The target is a VOC domain-containing protein from Chloroflexota, or possibly one domain of it. Its binding site consists of β-strands that can pair with both edges of a binder strand, flanked by helices and loops bearing hydrophobic side chains.

Target sequence: MLSRLLIGMKTKFDGTAVGGIGASRRGARNAYVNFGNVQVELIEAVDQSQLGGKSYVMDHVGYIVGDINSAILDCKDRGFCFIADEPMTNRVGQTLLYFDTETTMGTRMHLTELNS

The starting design was a 69-residue minibinder: KKSKYILSFIINPDDDDAEEVIMKYTPVFRKLDDDDDDDLEDLAEELGFDEDDIDDVMRTVKIAKKISS

The two are predicted to dock like this:
């Protein structure tokens, strides 16, 4: 259960929760915890096949920038491509744009501008 | 206090092992701005990453360094 994992992260690893547990109408719940310069997002698996027999899998990595529009242009100049022309904003106000995985060696990544 | 990375995991919240990923991944990514990639790979091996996980982490490190270079 996500709340037990969050308690462990606060007590064992000095993590700071960022907002509450979110839920979509489609059932996937998530939570965010900060650990200094690293933020962790935990997403409840909705299908055990997502885990491939493991307790967890890394789904993607966000790279946080101060100005996502400038960073998009810089990355395009460096040979990266993106899956869309414009970034999207998620439910918690973070603005993000996923790279085309063909330009990130198959790795799911996105640029992110935080809403703080 | 600026976060640089968001690590997003799909987890089984009923499994005690899910917390373990945080113990292995956050130390590596906290040191990602370190100039020595060999030390990052060695740290991941010491923390118990399997070969596929090491490959994923080191690929991510390489990309992140290209983005920030």
């Amino acid at each position: 259960m996500l709340s037990r994992l969050l308690i462990g992260m606060k007590t064992k690893f000095d993590g700071t929760a960022v907002g509450g547990i979110g839920a979509s109408r489609r059932g996937a719940r998530n939570a965010y915890v900060n650990f200094g310069n690293v933020q962790v997002e935990l997403i409840e698996a909705v299908d055990q096949s997502q885990l491939g027999g493991k307790s967890y899998v890394m789904d993607h990595v966000g790279y946080i920038v101060g100005d996502i529009n400038s960073a998009i242009l810089d990355c395009k100049d460096r040979g990266f491509c993106f899956i869309a022309d414009e970034p999207m904003t998620n439910r918690v106000g973070q603005t993000l744009l996923y790279f085309d995985t063909e330009t990130t060696m198959g790795t799911r990544m996105h640029l992110t501008e935080l809403n703080s | 206090k600026k976060s640089k990375y968001i690590l997003s995991f799909i987890i089984n919240p009923d499994d005690d092992d899910a917390e373990e990923v945080i113990m292995k991944y956050t130390p590596v990514f906290r040191k990602l701005d370190d100039d020595d990639d060999d030390d990052l790979e060695d740290l991941a091996e010491e923390l118990g990453f399997d070969e596929d996980d090491i490959d994923d982490v080191m690929r991510t490190v390489k990309i992140a360094k290209k983005i920030s270079s």

Every structure and binding effect described here was predicted by computation, not measured.

In the starting model, binder residues Y5 to I11 formed a strand between two target strands, while the binder's first and third helices covered the neighboring surfaces. Each step changed the best design so far, called the reference, and was judged against it. Changes were carried forward only when they improved on the reference.

Step 1 combined I10K and R59E. On the binder strand, I10 had lain against target I43, A45, Q50, V57 and D59, while R59 in the third helix had touched target M105 and hydrogen-bonded to T107. Against the target, the variant was predicted to perform far worse than the reference. K10 formed a salt bridge with target D59 but gave up much of the packing, and binder E59 found no lasting partner. The new charge pair apparently could not repay those losses.

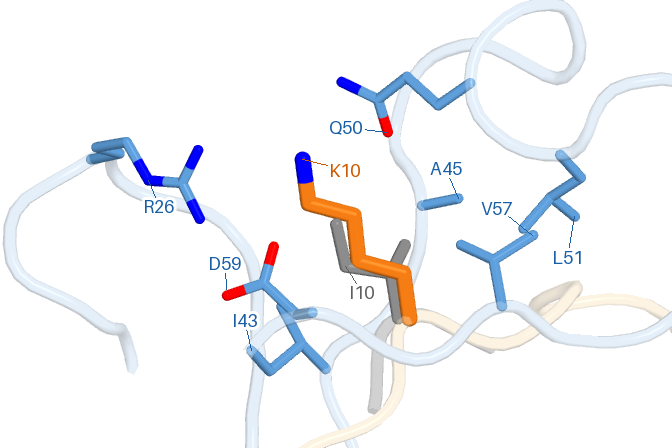
I10K, with the old side chain in gray, the new one in orange, and target residues including I43, V57 and D59 in blue. Only one of the repeated predictions is pictured each time, with dashes for its possible hydrogen bonds; the text follows the consensus of the predictions, so the two can differ.

Step 2 made I6L and R30A. Binder I6, on the strand, had nestled among target Q39, G62, I64 and T112, and R30 in the first helix had held target F35 through packing and a hydrogen bond to its backbone. Owing to these changes, the modelled complex weakened greatly. The binder could not be placed reliably, so no contacts explain the loss.

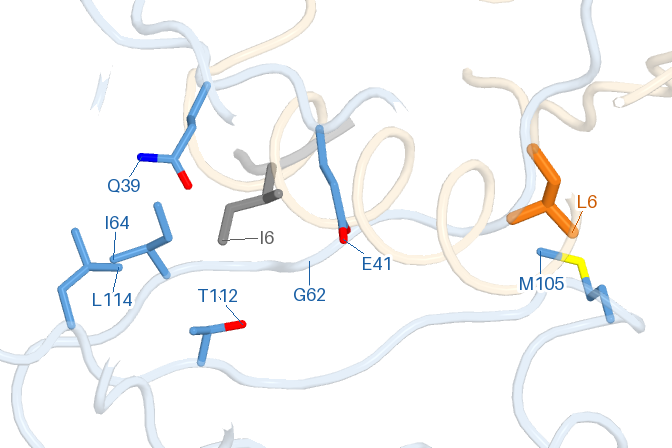
I6L overlaid on the earlier pose, near target Q39, G62, I64 and T112.

Step 3 paired I6W, in that same pocket, with S3N, at a binder loop residue that had touched target N37 and hydrogen-bonded to the G36 backbone. The computed verdict was a severely impaired binder. Again no dependable pose emerged. Tryptophan may have been too bulky, although its effect was not separated from the asparagine's.

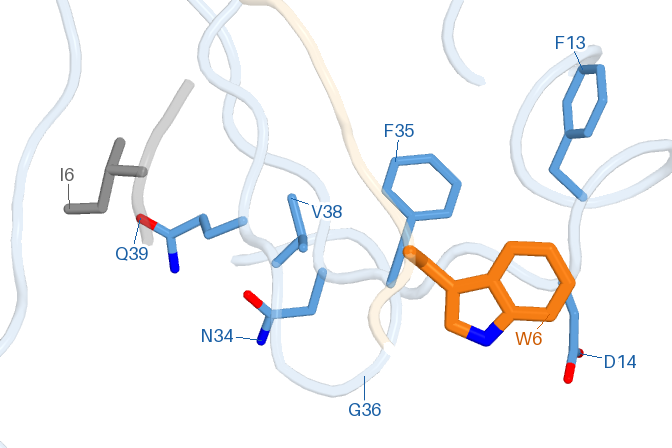
I6W superimposed on the earlier pose, with target F35, V38 and Q39.

Step 4 brought I11V, T26V and D56E. Binder I11, ending the strand, had contacted target L42 and Y56; T26 in the first helix had met target F35; and D56 in the third had grazed target M58. When these were introduced, predicted binding improved. V11 kept its backbone pairing and touched target L5, V26 reached target V38 as well as F35, and E56 made no stable contact. Trading threonine's hydroxyl for a methyl plausibly suited that nonpolar patch, but no single change can take the credit. All three entered the new reference.

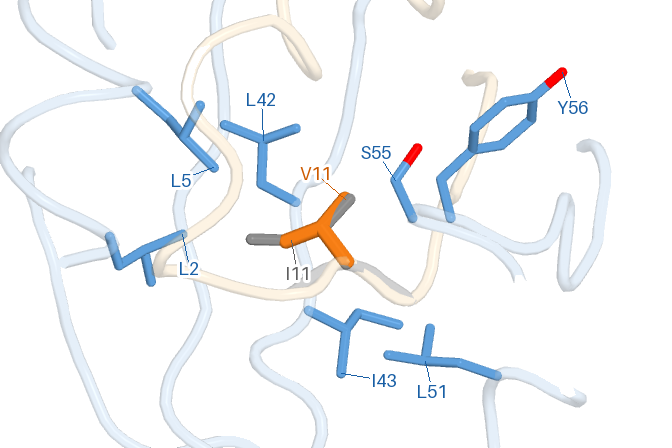
I11V among target L5, L42 and Y56.

Step 5 tried N12M, E20P and R59S. Binder N12, just beyond the strand, had rested on target L51 and S55; E20 in the first helix had touched target F13 and formed a salt bridge with K12; and R59 had met target M105. The predicted effect on binding was negative. M12 reached target Q48, but P20 and S59 only brushed the target. Losing the salt bridge and placing proline in a helix were both plausible costs.

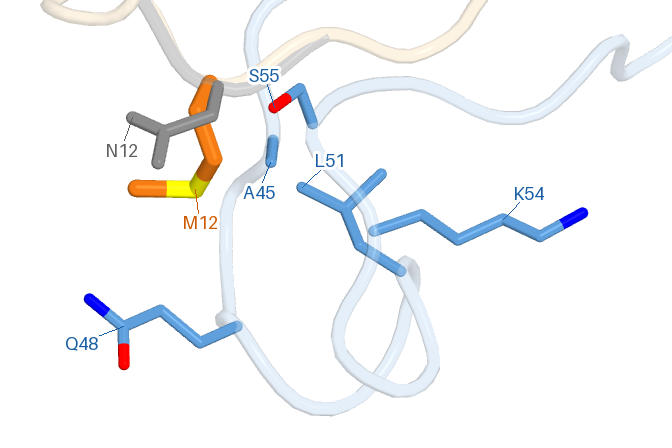
N12M beside target Q48, L51 and S55.

Step 6 made S3D and F9Y. Binder S3 now contacted target N37 and Y63, and F9 on the strand lay against target V40, Y56 and M58. Compared with the reference, computed binding was weaker. D3 added a hydrogen bond to target Y63, whereas Y9 lost contact with target V40, suggesting that this hydrophobic site accommodated the extra hydroxyl poorly.

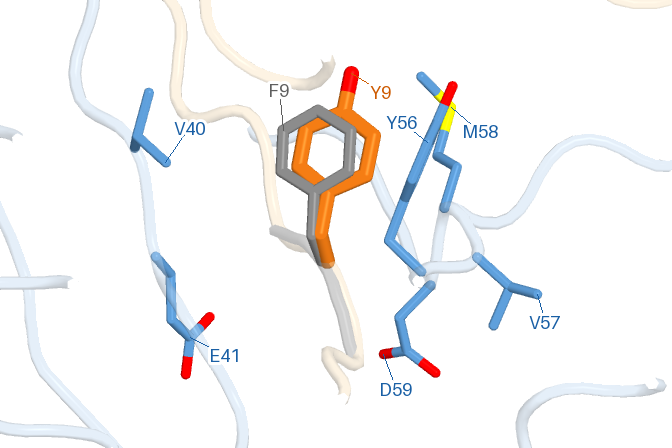
F9Y near target V40, Y56 and M58.

Step 7 introduced M23F, I63Y and I67Y. Binder M23 in the first helix had spanned target M9, F13 and F35. In the third, I63 had covered target T104, M105 and M109, and I67 had covered target Y63, F80, F99 and M109. The variant performed worse than the reference in the prediction. F23 retained only target F13, and although the binder's Y63 gained target F80, its Y67 shifted toward target V65, C75 and L111. The rigid rings may have fitted less well than the aliphatic chains.

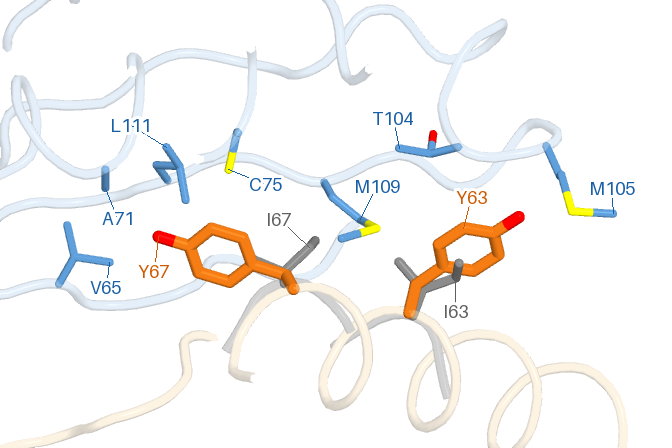
I67Y and I63Y with target V65, C75, M105, M109 and L111.

Step 8 put I6K into the strand pocket lined by target I64 and T112, and I67Q into the aromatic patch around target F80. With these changes, the modelled complex weakened. Binder K6 left I64 and T112 for a salt bridge with target E41 and a hydrogen bond to H110, while Q67 kept only target F80 and F99. Polar interactions seemed a poor exchange for hydrophobic burial.

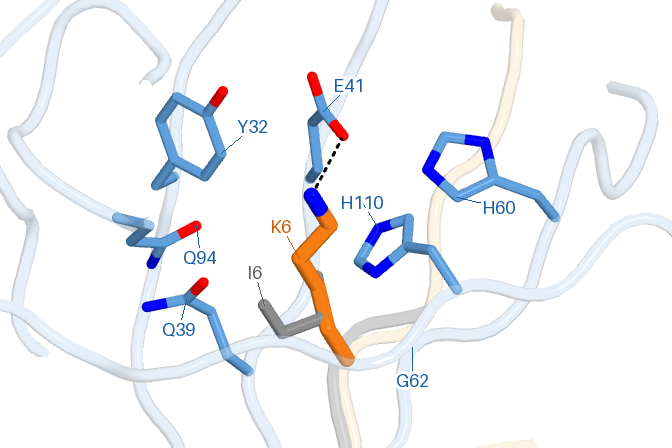
I6K beside target Q39, E41 and H110.

Step 9 tested D15N and T60N. Binder D15, in a loop, had hydrogen-bonded to target R4 and S55, and T60 in the third helix had touched target V61 and T107. The prediction returned a roughly equivalent binder, so the reference stayed. N15 still touched target S55 and N60 target V61, suggesting that the lost contacts contributed little.

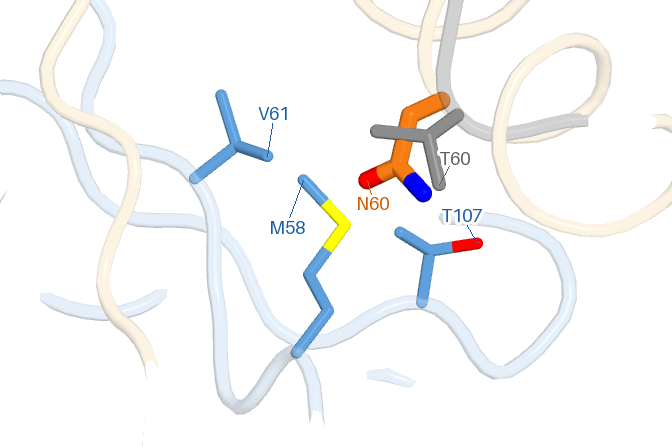
T60N near target M58, V61 and T107.

Step 10 combined S3P and D17E. Binder S3 had leaned on target Y63 and bonded through its backbone to N37, while D17 in the first helix had no persistent partner. Once these were introduced, predicted binding improved. P3 settled against target N37, Q39, I64 and L114, and E17 remained unengaged. Proline's ring may have added packing and stiffened the loop before the strand, though it was not tested alone. Both changes joined the reference.

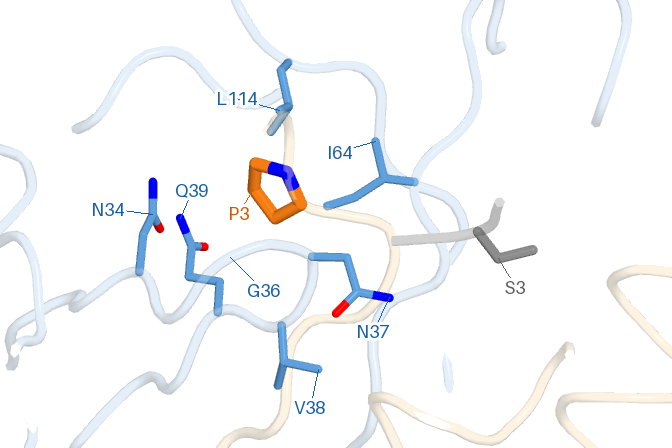
S3P with target N37, Q39, I64 and L114, the old binder overlaid on the new pose.

Step 11 made I6F and V21T. Binder I6 still occupied its pocket by target G62 and I64, and V21 in the first helix rested on target Y56. The computed effect on binding was strongly negative. F6 now paired with the backbone of target I43, near where binder I10 had been, and T21 moved to target N37 and V38. The binder had shifted substantially, perhaps because the pair made the original arrangement less secure.

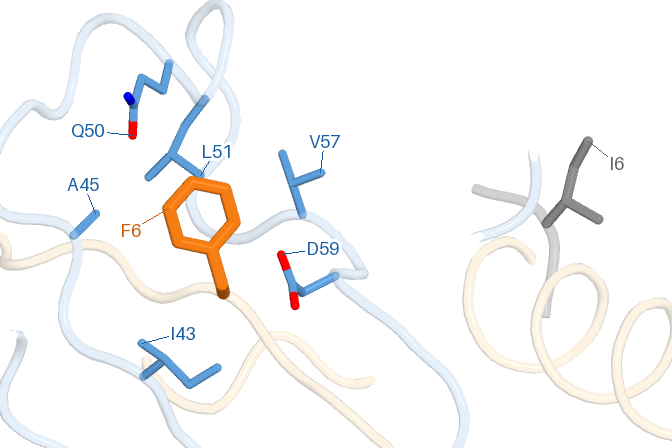
I6F with target I43, A45, V57 and D59, the old binder overlaid on the new pose.

Step 12 tried S8Y and I67L. Binder S8, midway along the strand, had hydrogen-bonded to target E41 and touched H60, and I67 had sat between the target's aromatic patch and M109. Relative to the reference, predicted binding was weaker. Y8 reached further and hydrogen-bonded to target H110 instead, but binder I6 and I10 lost some packing, and L67 lost target M109 and R78. The tyrosine may have crowded its neighbors on that face of the strand.

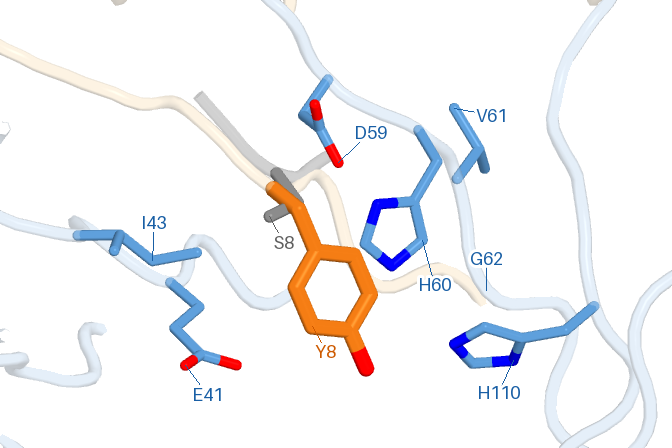
S8Y among target E41, I43, H60 and H110.

Step 13 repeated I6F and V21T and added N12L, where the binder's asparagine had touched target L51 and S55. The variant was predicted to perform worse than the reference. This time F6 kept the pairing with target G62 and extended toward Y32 and H110, while L12 gained target Q48. The smaller loss than in step 11 hinted that leucine helped hold the strand in place, although binder P3 still lost its packing against target N37 and I64.

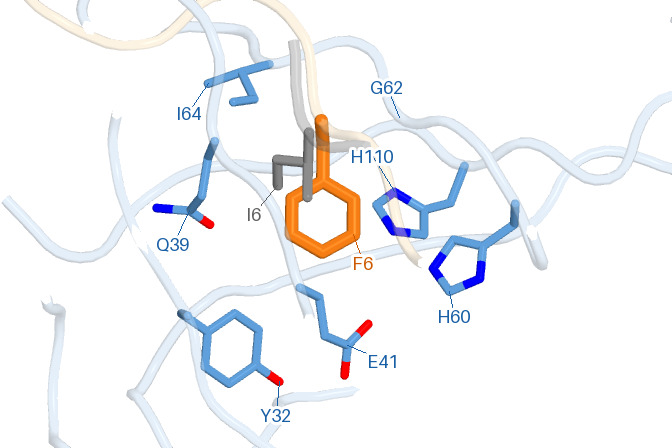
I6F near target Y32, G62, I64 and H110.

Step 14 placed A64L and S68K in the binder's third helix, where A64 had skimmed target M109 and S68 had touched target Y63. The modelled complex stayed about as strong as before, and neither change was kept. L64 contacted target V61, Y63 and M109, and K68 remained on Y63. There seemed to be room for larger residues, but the added contacts brought no clear gain.

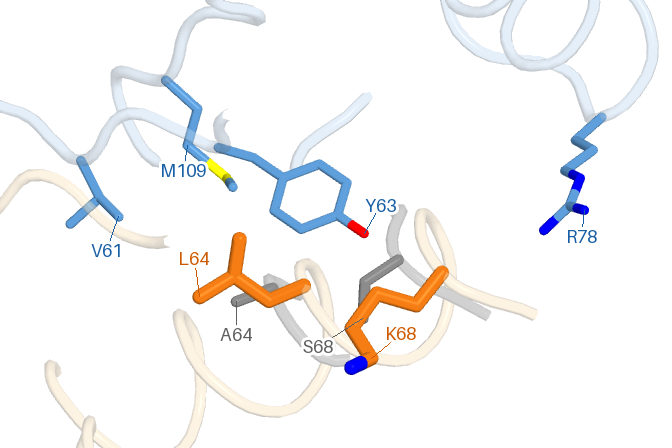
A64L and S68K with target V61, Y63, R78 and M109.

Step 15 made R30N, at the binder's contact with target F35, and I67V, at its contact with the target F80 patch. The computed verdict was a comparable binder, leaving the reference unchanged. N30 hydrogen-bonded to the backbones of target F35 and N37, and V67 preserved all of isoleucine's partners. The shorter side chains apparently did much the same work.

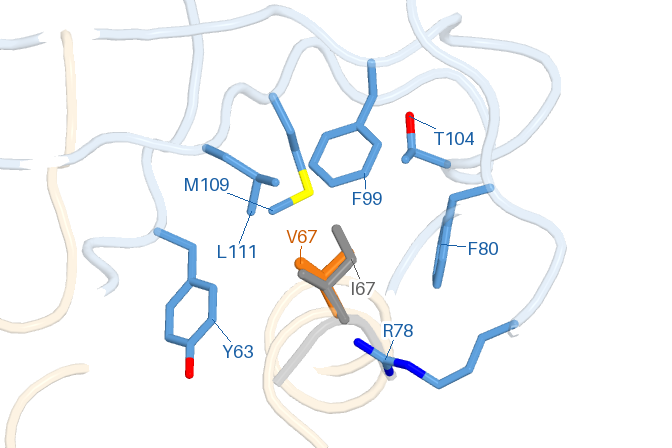
I67V among target Y63, F80, F99 and M109.

Step 16 combined K1S with I6F and V21T. The binder's terminal lysine had only grazed target G36, whereas I6 had filled its pocket and V21 had met target Y56. With all three introduced, predicted binding declined sharply. No trustworthy pose was available to explain this, but it echoed the other losses involving I6F and V21T.

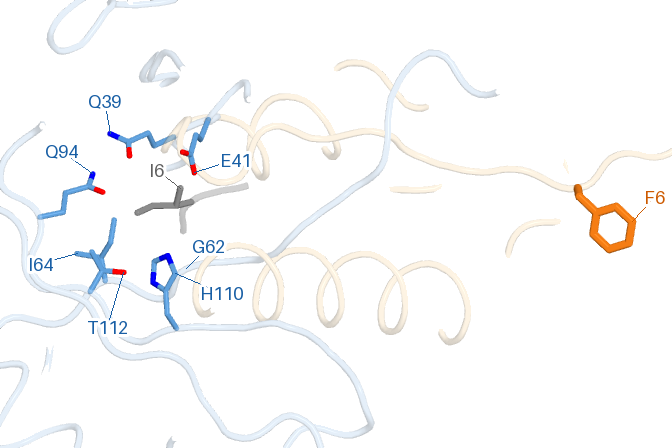
I6F laid over the earlier pose, near target Q39, G62, I64 and T112.

Step 17 brought K4L, N12D and A64D. Binder K4, just before the strand, had lain along target Y63, N12 had touched target L51 and S55, and A64 had sat near target M109. The predicted effect was strongly negative. L4 kept its backbone bonds but lost target Y63, D12 retained its contacts, and D64 scarcely reached Y63. Binder I67 and S68 also lost packing, so a carboxylate beside this hydrophobic surface may have disturbed the helix.

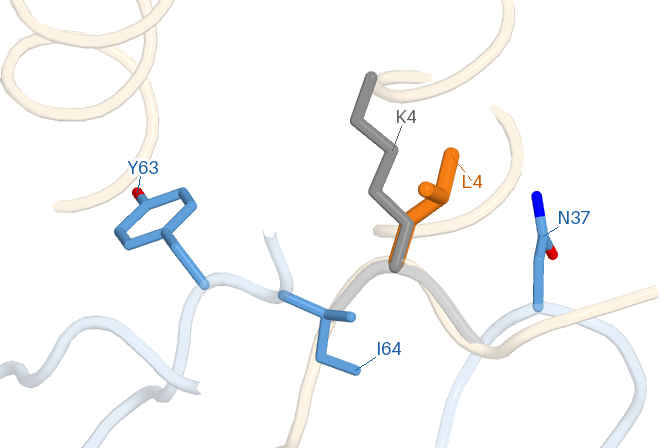
K4L beside target N37, Y63 and I64.

Step 18 tested I6L, L7K and R30S. Binder I6 had filled the pocket by target I64 and T112, its strand neighbor L7 had touched target V38 and V61, and R30 had held target F35. Against the reference, computed binding was weaker. L6 lost I64 and T112, K7 lost V38 while bonding to the backbone of target H60, and S30 left F35 for target N37. Leucine's different branching and a charge in a nonpolar site were both possible causes.

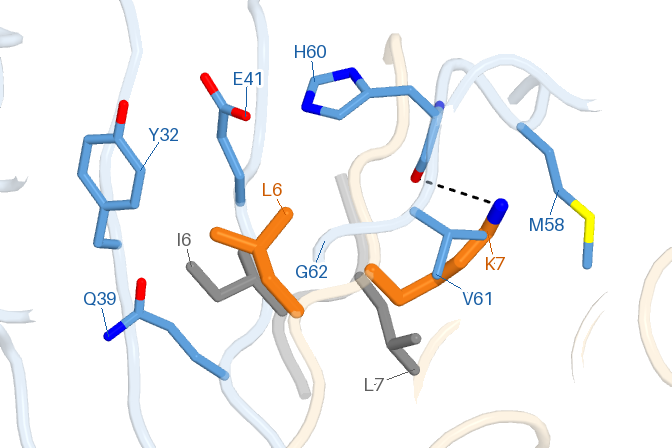
I6L and L7K with target Q39, M58, H60, V61 and G62.

The best design was the reference from step 10, which carried S3P, I11V, D17E, T26V and D56E. It was predicted to bind far better than the starting design, with a confidently modelled interface.

Final sequence: KKPKYILSFIVNPDDDEAEEVIMKYVPVFRKLDDDDDDDLEDLAEELGFDEDDIDEVMRTVKIAKKISS

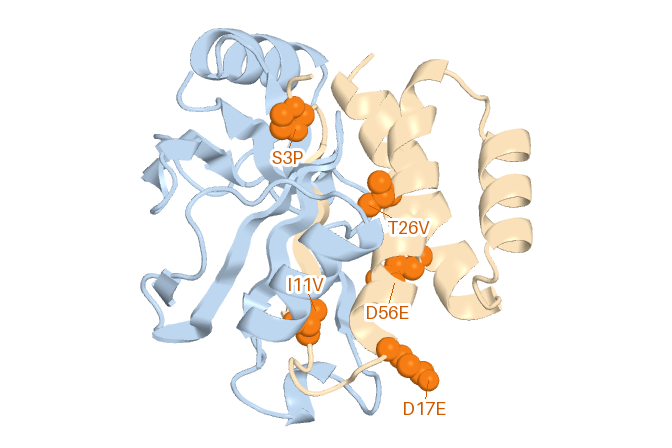
The whole final complex, with the target in pale blue, the binder in pale orange and the side chains that differ from the start as orange spheres.

For this target, the predictions favored a binder strand paired along both edges, with isoleucine at positions 6 and 10, leucine at 7, a small serine at 8, phenylalanine at 9 and a branched aliphatic residue at 11. Every variant that replaced binder I6 fared worse, although each also carried other changes. Proline at binder position 3 and valine at 26, facing target F35 and V38, accompanied the gains.

On the binder's helices, the models favored flexible methionine at 23, glutamate at 20 opposite target K12, arginine at 59, isoleucine at 63 and isoleucine or valine at 67. Position 30 accepted arginine or asparagine bonded to the target backbone, and 64 accepted alanine or leucine. The predictions argued against adding aromatic bulk at snug sites, putting proline in the first helix, and placing charges against hydrophobic surfaces, even where a new salt bridge could form.